# Mutating a minibinder against a THUMP domain

Target, the THUMP domain of Psychromonas ingrahamii ribosomal RNA large subunit methyltransferase K/L: QGYKVCLWSRFASRVLLKLSEFKVLDSMDLYLGCSNIPWETHFDVDKTFSIDFSGTNDEIRNTQFGALKIKDAIVDRFRKHFDERPNVQKRDADIRFNGRLWKDKATIYLDL

Starting minibinder, 64 residues: SREEQAEAIFEQAMNIKMLAKSTDDPEEKQMYKNMFQAIIQMAKEEGFKESFIEMLRMEYAQIQ

A model of the two together, with the target as the first chain:
């Protein structure tokens, strides 16, 4: 009972905002799908960000590689629009994103 | 369906992974790790594919 109530309460206070959901077979699909997200509406270039990525499929077999592709899409979009890039920070980043890959579906969340 | 059930298990496990990685309290982290292992065991008992079980194990291993 205590564990169930405690876990549910932590989830209730943790808000994940779905930013996008798109089909992904390979890493290029992940990059391109993420490139369409208006990251700059969610945080300013002077902020730090982090990405946690979970899940694999036949073409994307490494979660660190998935996280790298999302980071590349963010950085490239900021450089294209502002000629600057935000810095990655693994701990205590200003803004946190969570990516999940299930089969051929990627879902990108903002961790509020 | 079986596929929908697997996706639901995946989402639950990833939520637990996220909570485990968010805490610096070793007792709380171990509680979430135990919960993740219970999900893996339940998936094994329910007869989900070994490839799915192995994927969950790989995600579990990322919880330090």

The site lies mostly on the target's strands, mixing aromatic W102 with charged D52, R100 and K105. The binder meets it mainly through the first of its three helices.

All structures and outcomes here are computed predictions, not measurements. Each candidate is compared with its parent, the best design so far. Residues belong to the binder unless assigned to the target.

## A6I, M14E, E59S

Problem: What is the predicted effect of these mutations on binding?

Solution: Negative. In the parent, A6 rests against target W102, M14 against target S54 and R100, and E59 hydrogen-bonds to the target's G55 backbone. The candidate cannot be placed reliably, and no single mutation can be blamed.

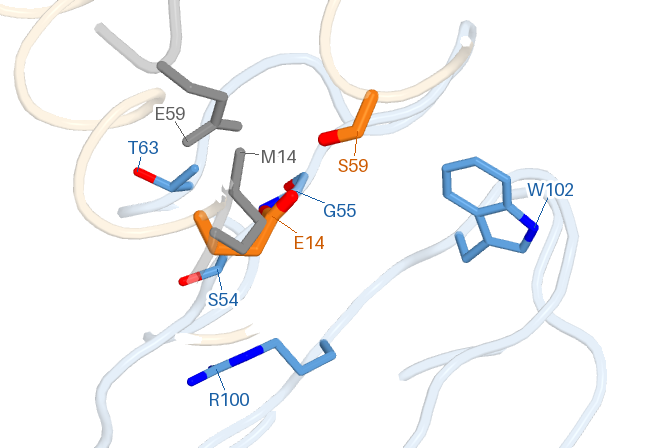
M14E and E59S with target S54, G55, T63, R100 and W102; old side chains are gray, new ones orange and target residues blue. Here and below, any dashes link polar atoms that lie close in one sampled model; the discussion ignores those that don't recur across predictions.

## F10M, N15L, M55Y

Problem: Does this set compromise predicted binding?

Solution: Yes, and the pose becomes uncertain. It removes F10's ring from target G55, L101 and W102, and N15's hydrogen bond to target R100. Either loss could matter; M55 only grazes target W102.

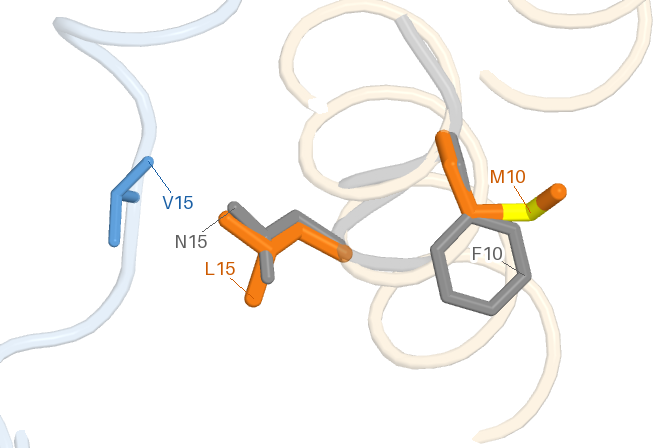
F10M and N15L with target V15, the parent overlaid on the new pose.

## M35Q

Problem: Is M35Q expected to bind less or more avidly than the parent?

Solution: More avidly, so it becomes the parent. In helix 2, methionine touches target L7, whereas polar glutamine keeps no steady contact. The contacts do not explain the gain.

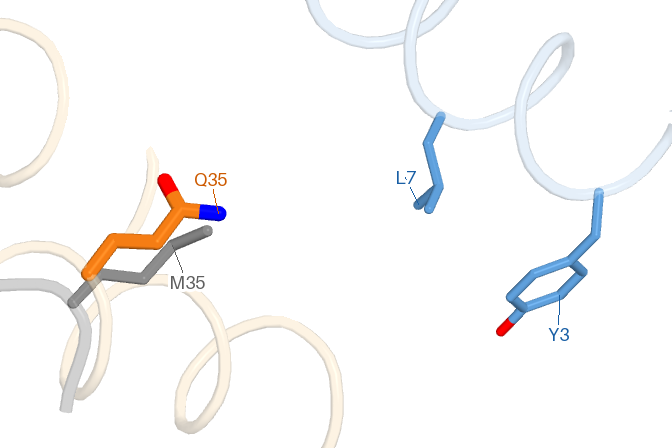
M35Q with target Y3 and L7.

## T23D

Problem: Would T23D be predicted to bind less well?

Solution: No, about as well, and the parent stays. Neither side chain at this loop position holds onto the target, which may be why the added charge is tolerated.

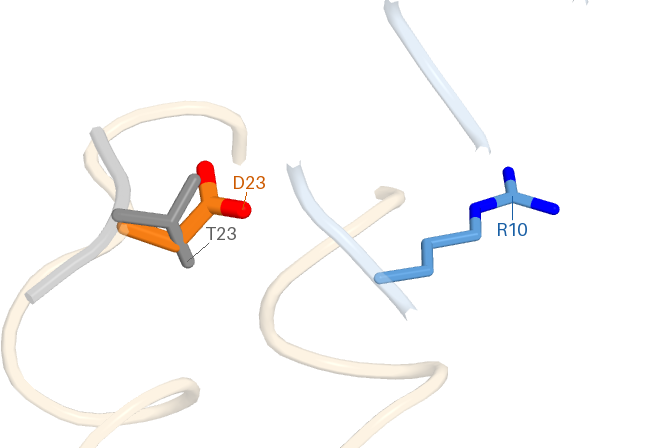
T23D with target R10.

## E7R, L19Q, E46K, F52R

Problem: In which direction do these mutations shift predicted affinity?

Solution: Sharply downward, with no dependable pose. E7R reverses a charge paired with target K105, while L19Q and F52R replace hydrophobic partners of target R14 and W102, respectively. Any could contribute; E46 has no steady target partner.

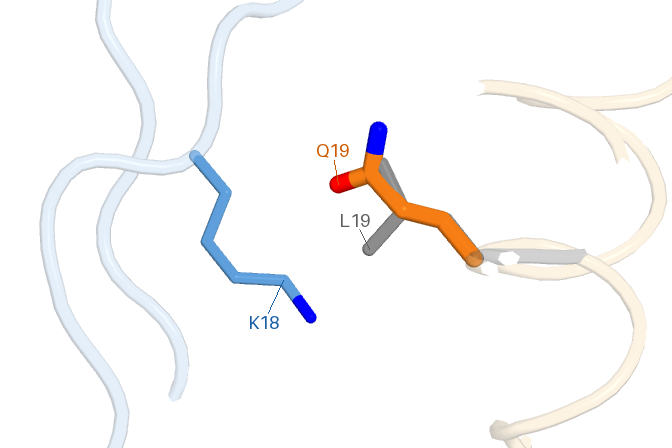
L19Q with target K18, the parent overlaid on the new pose.

## E11M, M18A, L19K

Problem: What does this trio do to predicted affinity?

Solution: It reduces it greatly, leaving the pose unresolved. The parent's E11 forms a salt bridge with target R100, M18 lies against target R14 and L16, and L19 also meets target R14. Lysine might repel that arginine, but its effect is not isolated.

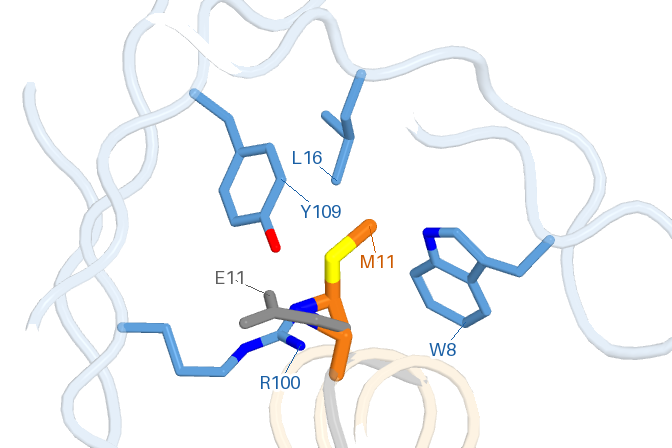
E11M with target W8, L16, R100 and Y109, the parent overlaid on the new pose.

## N15D, L19K, E46K, E59I

Problem: What is this combination's computed effect on binding?

Solution: Strongly negative, with no reliable placement. Isoleucine cannot reproduce E59's hydrogen bond to the target's G55 backbone, and N15D alters a partner of target R100. L19K and E46K both recur from poor candidates, making them suspects without proving either responsible.

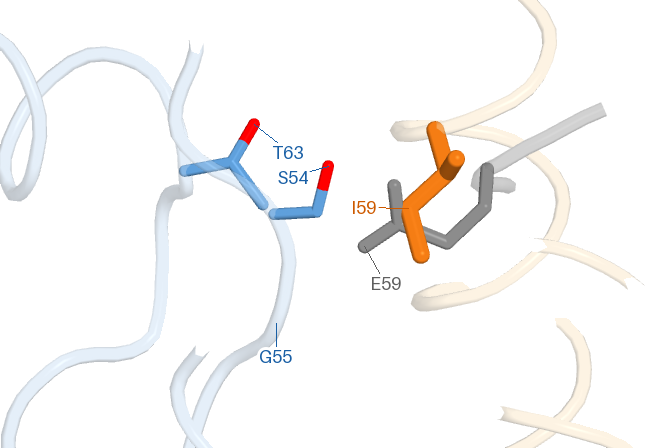
E59I with target S54, G55 and T63.

## Q12A

Problem: Does Q12A compromise modelled binding?

Solution: Yes. Alanine in helix 1 touches target F11, where glutamine has no steady contact, while E59 loses its packing against target S54. With other contacts also gained, the cause is unclear.

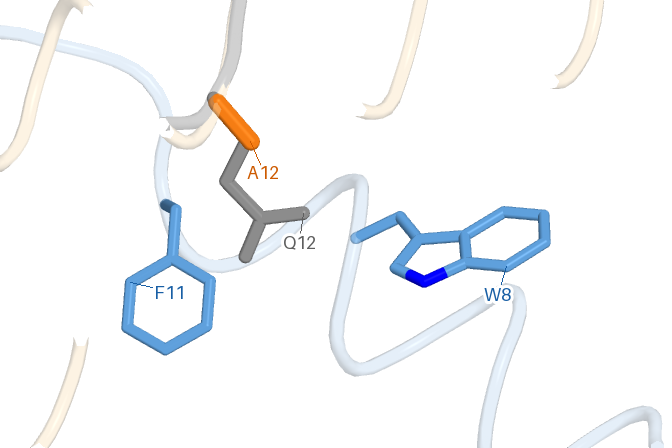
Q12A with target W8 and F11, the parent overlaid on the new pose.

## Q5E, E50P, Q62E

Problem: Is this candidate predicted to bind less or more avidly?

Solution: About equally, so the parent stays. Positions 5 and 50 remain without steady target contacts. In helix 3, E62 keeps the hydrogen bond to target T63 and adds packing, consistent with glutamate's resemblance to glutamine.

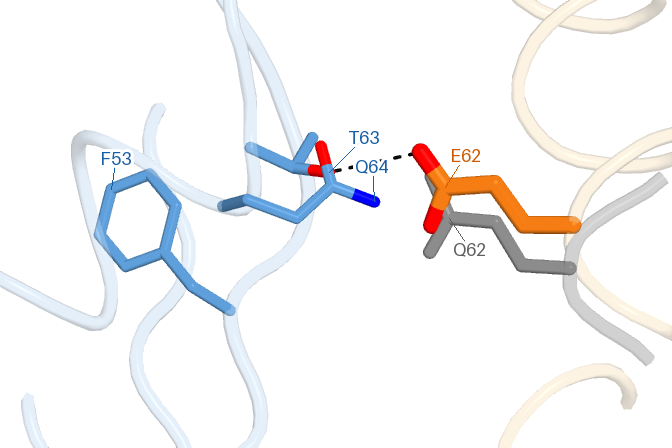
Q62E with target F53, T63 and Q64.

## E7I

Problem: Would E7I be expected to bind less well?

Solution: Yes, far less well, and no trustworthy pose emerges. E7 in helix 1 lies against target W102 and forms a salt bridge with target K105. Isoleucine offers only hydrophobic surface, suggesting that the charge matters.

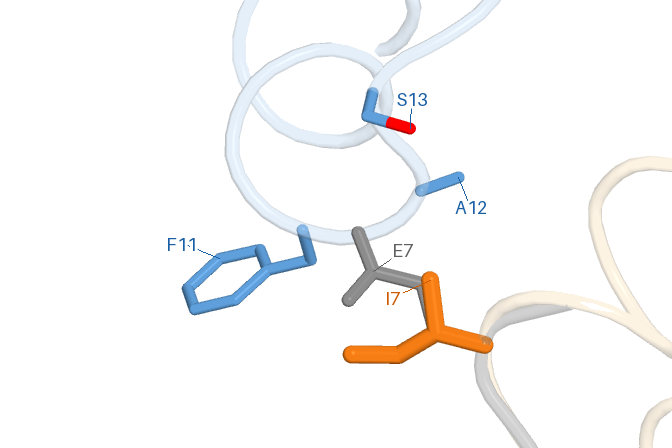
E7I with target F11, A12 and S13, the parent overlaid on the new pose.

## E11M, N15D, E50P

Problem: Which way does this set move predicted affinity?

Solution: Upward, and it becomes the parent. The salt bridge to target R100 passes from position 11 to D15, while M11 packs against that arginine and makes a backbone hydrogen bond with it. P50 has no steady contact. Combining charge pairing with packing plausibly helps, though no mutation is tested alone.

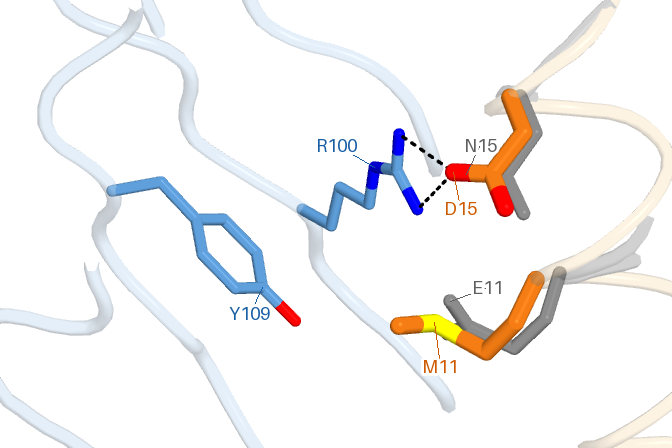
E11M and N15D with target R100 and Y109.

## E7W

Problem: What does E7W do to computed affinity?

Solution: It reduces it greatly, and the pose is uncertain. Tryptophan might seem a natural partner for target W102, but it is bulky and, like isoleucine, cannot form glutamate's salt bridge with target K105. That shared loss is a likely cause.

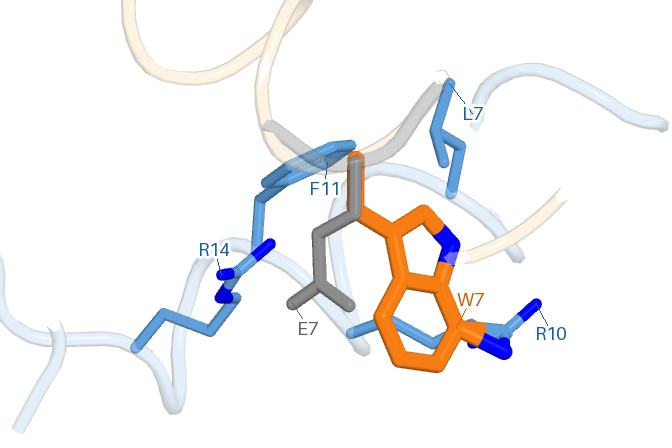
E7W with target L7, R10, F11 and R14, the parent overlaid on the new pose.

## M18A, A38Q, M55Q, Q62E

Problem: What is the predicted effect of this group on binding?

Solution: Neutral, so it is not kept. The pose shifts: A18 gives up methionine's packing against target R14 and L16, while Q38 gains target F11. Q55 stays marginal and E62 holds target T63. Gains and losses may cancel.

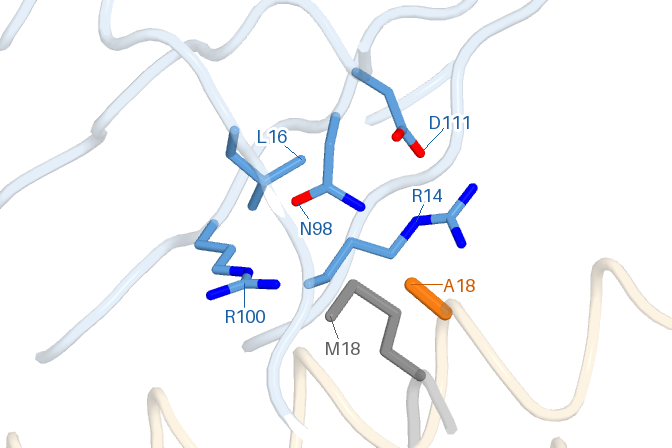
M18A with target R14, L16, N98, R100 and D111.

## F48M, M55Q, Q62E

Problem: Do these mutations compromise predicted binding?

Solution: No, they roughly match the parent, which stays. Despite a shifted pose, loop position 48 still lacks a steady contact, Q55 only brushes the target, and E62 preserves the bond to target T63.

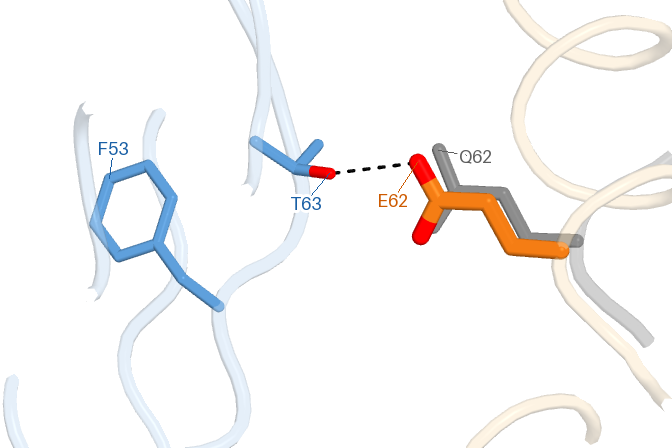
Q62E with target F53 and T63.

## M18A, M55Q, Y60L, Q62E

Problem: Should we expect this candidate to bind less or more avidly?

Solution: Slightly more avidly, and it becomes the parent. A18 sheds methionine's packing, but in the shifted pose L19 regains target R14. E62 adds packing against target T63, Q55 stays marginal, and position 60 has no steady contact. The small gain has no clear single source.

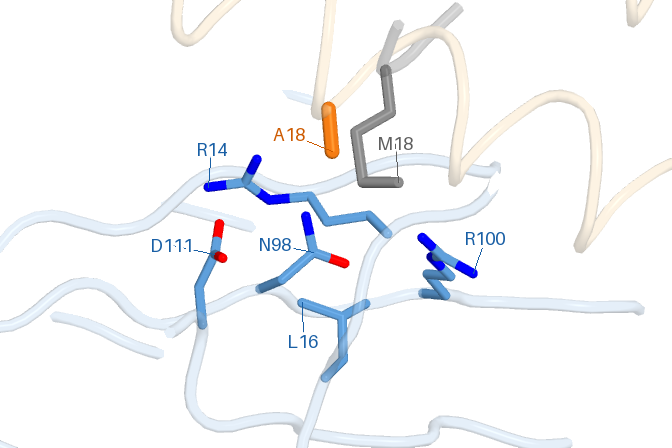
M18A with target R14, L16, N98, R100 and D111.

## Q5E, Q12F, I16L

Problem: Would these helix 1 mutations weaken modelled binding?

Solution: Yes. F12 retains glutamine's contact with target W8, but E5 loses target K4 and L16 loses target F11. Salt bridges from E3 to target K103 and D24 to target R91 also disappear, and the losses may add up.

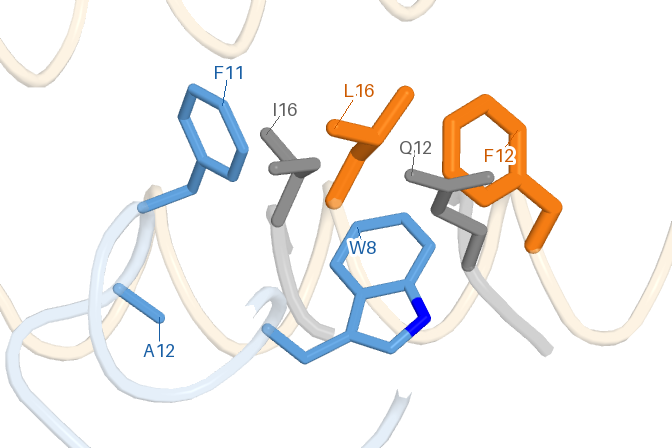
Q12F and I16L with target W8, F11 and A12.

## A18Y

Problem: In which direction does A18Y shift predicted affinity?

Solution: Upward, giving a new parent. Alanine scarcely reaches target R14 and N98. With a shift in pose, tyrosine packs against target R14, L16, D52, N98 and D111 and hydrogen-bonds to the last. A broad ring with a polar tip appears to suit this mixed surface.

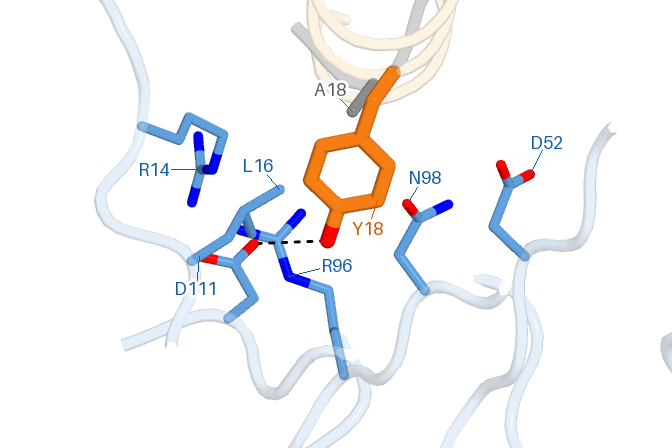
A18Y with target R14, L16, D52, R96, N98 and D111.

## Y18D

Problem: What does Y18D do to predicted affinity?

Solution: It reduces it greatly, so tyrosine stays. Aspartate hydrogen-bonds to target N98 and pairs with target R100, but loses the ring's packing and brings negative charge near target D52 and D111. Those costs probably outweigh the new bonds.

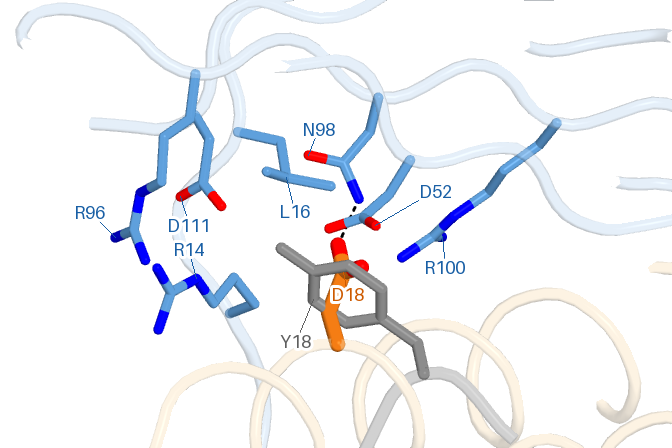
Y18D with target R14, L16, D52, R96, N98, R100 and D111.

## What the target wants

The best design overall: SREEQAEAIFMQAMDIKYLAKSTDDPEEKQMYKNQFQAIIQMAKEEGFKPSFIEQLRMELAEIQ

It carries E11M, N15D, M18Y, M35Q, E50P, M55Q, Y60L and Q62E, and is predicted to bind far better than the start, with a confidently modelled interface.

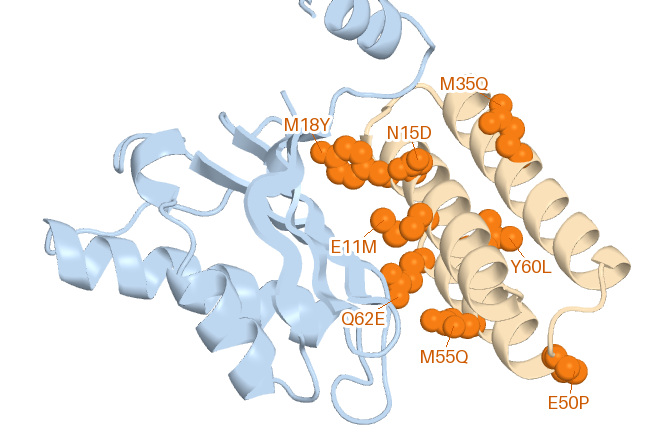
The final complex, target pale blue and binder pale orange, with side chains that differ from the start as orange spheres.

The predictions favor an interface carried by helix 1. Single mutations support glutamate at 7, beside target W102 and K105, and tyrosine at 18, reaching target D111. They also favor glutamine at 12 and 35, for reasons the contacts leave open.

With less direct evidence, they favor hydrophobic A6, F10 and F52 around target W102, and M11, M14 and acidic D15 around target R100. Polar partners complete the modelled interface: K21 pairs with target D52, D24 with target R91, and helix 3's E59 and E62 hydrogen-bond to target G55 and T63.

The predictions argue against hydrophobic replacements for E7 and aspartate at 18. Polar or positive replacements for L19 also look risky, although they are tested only alongside other mutations.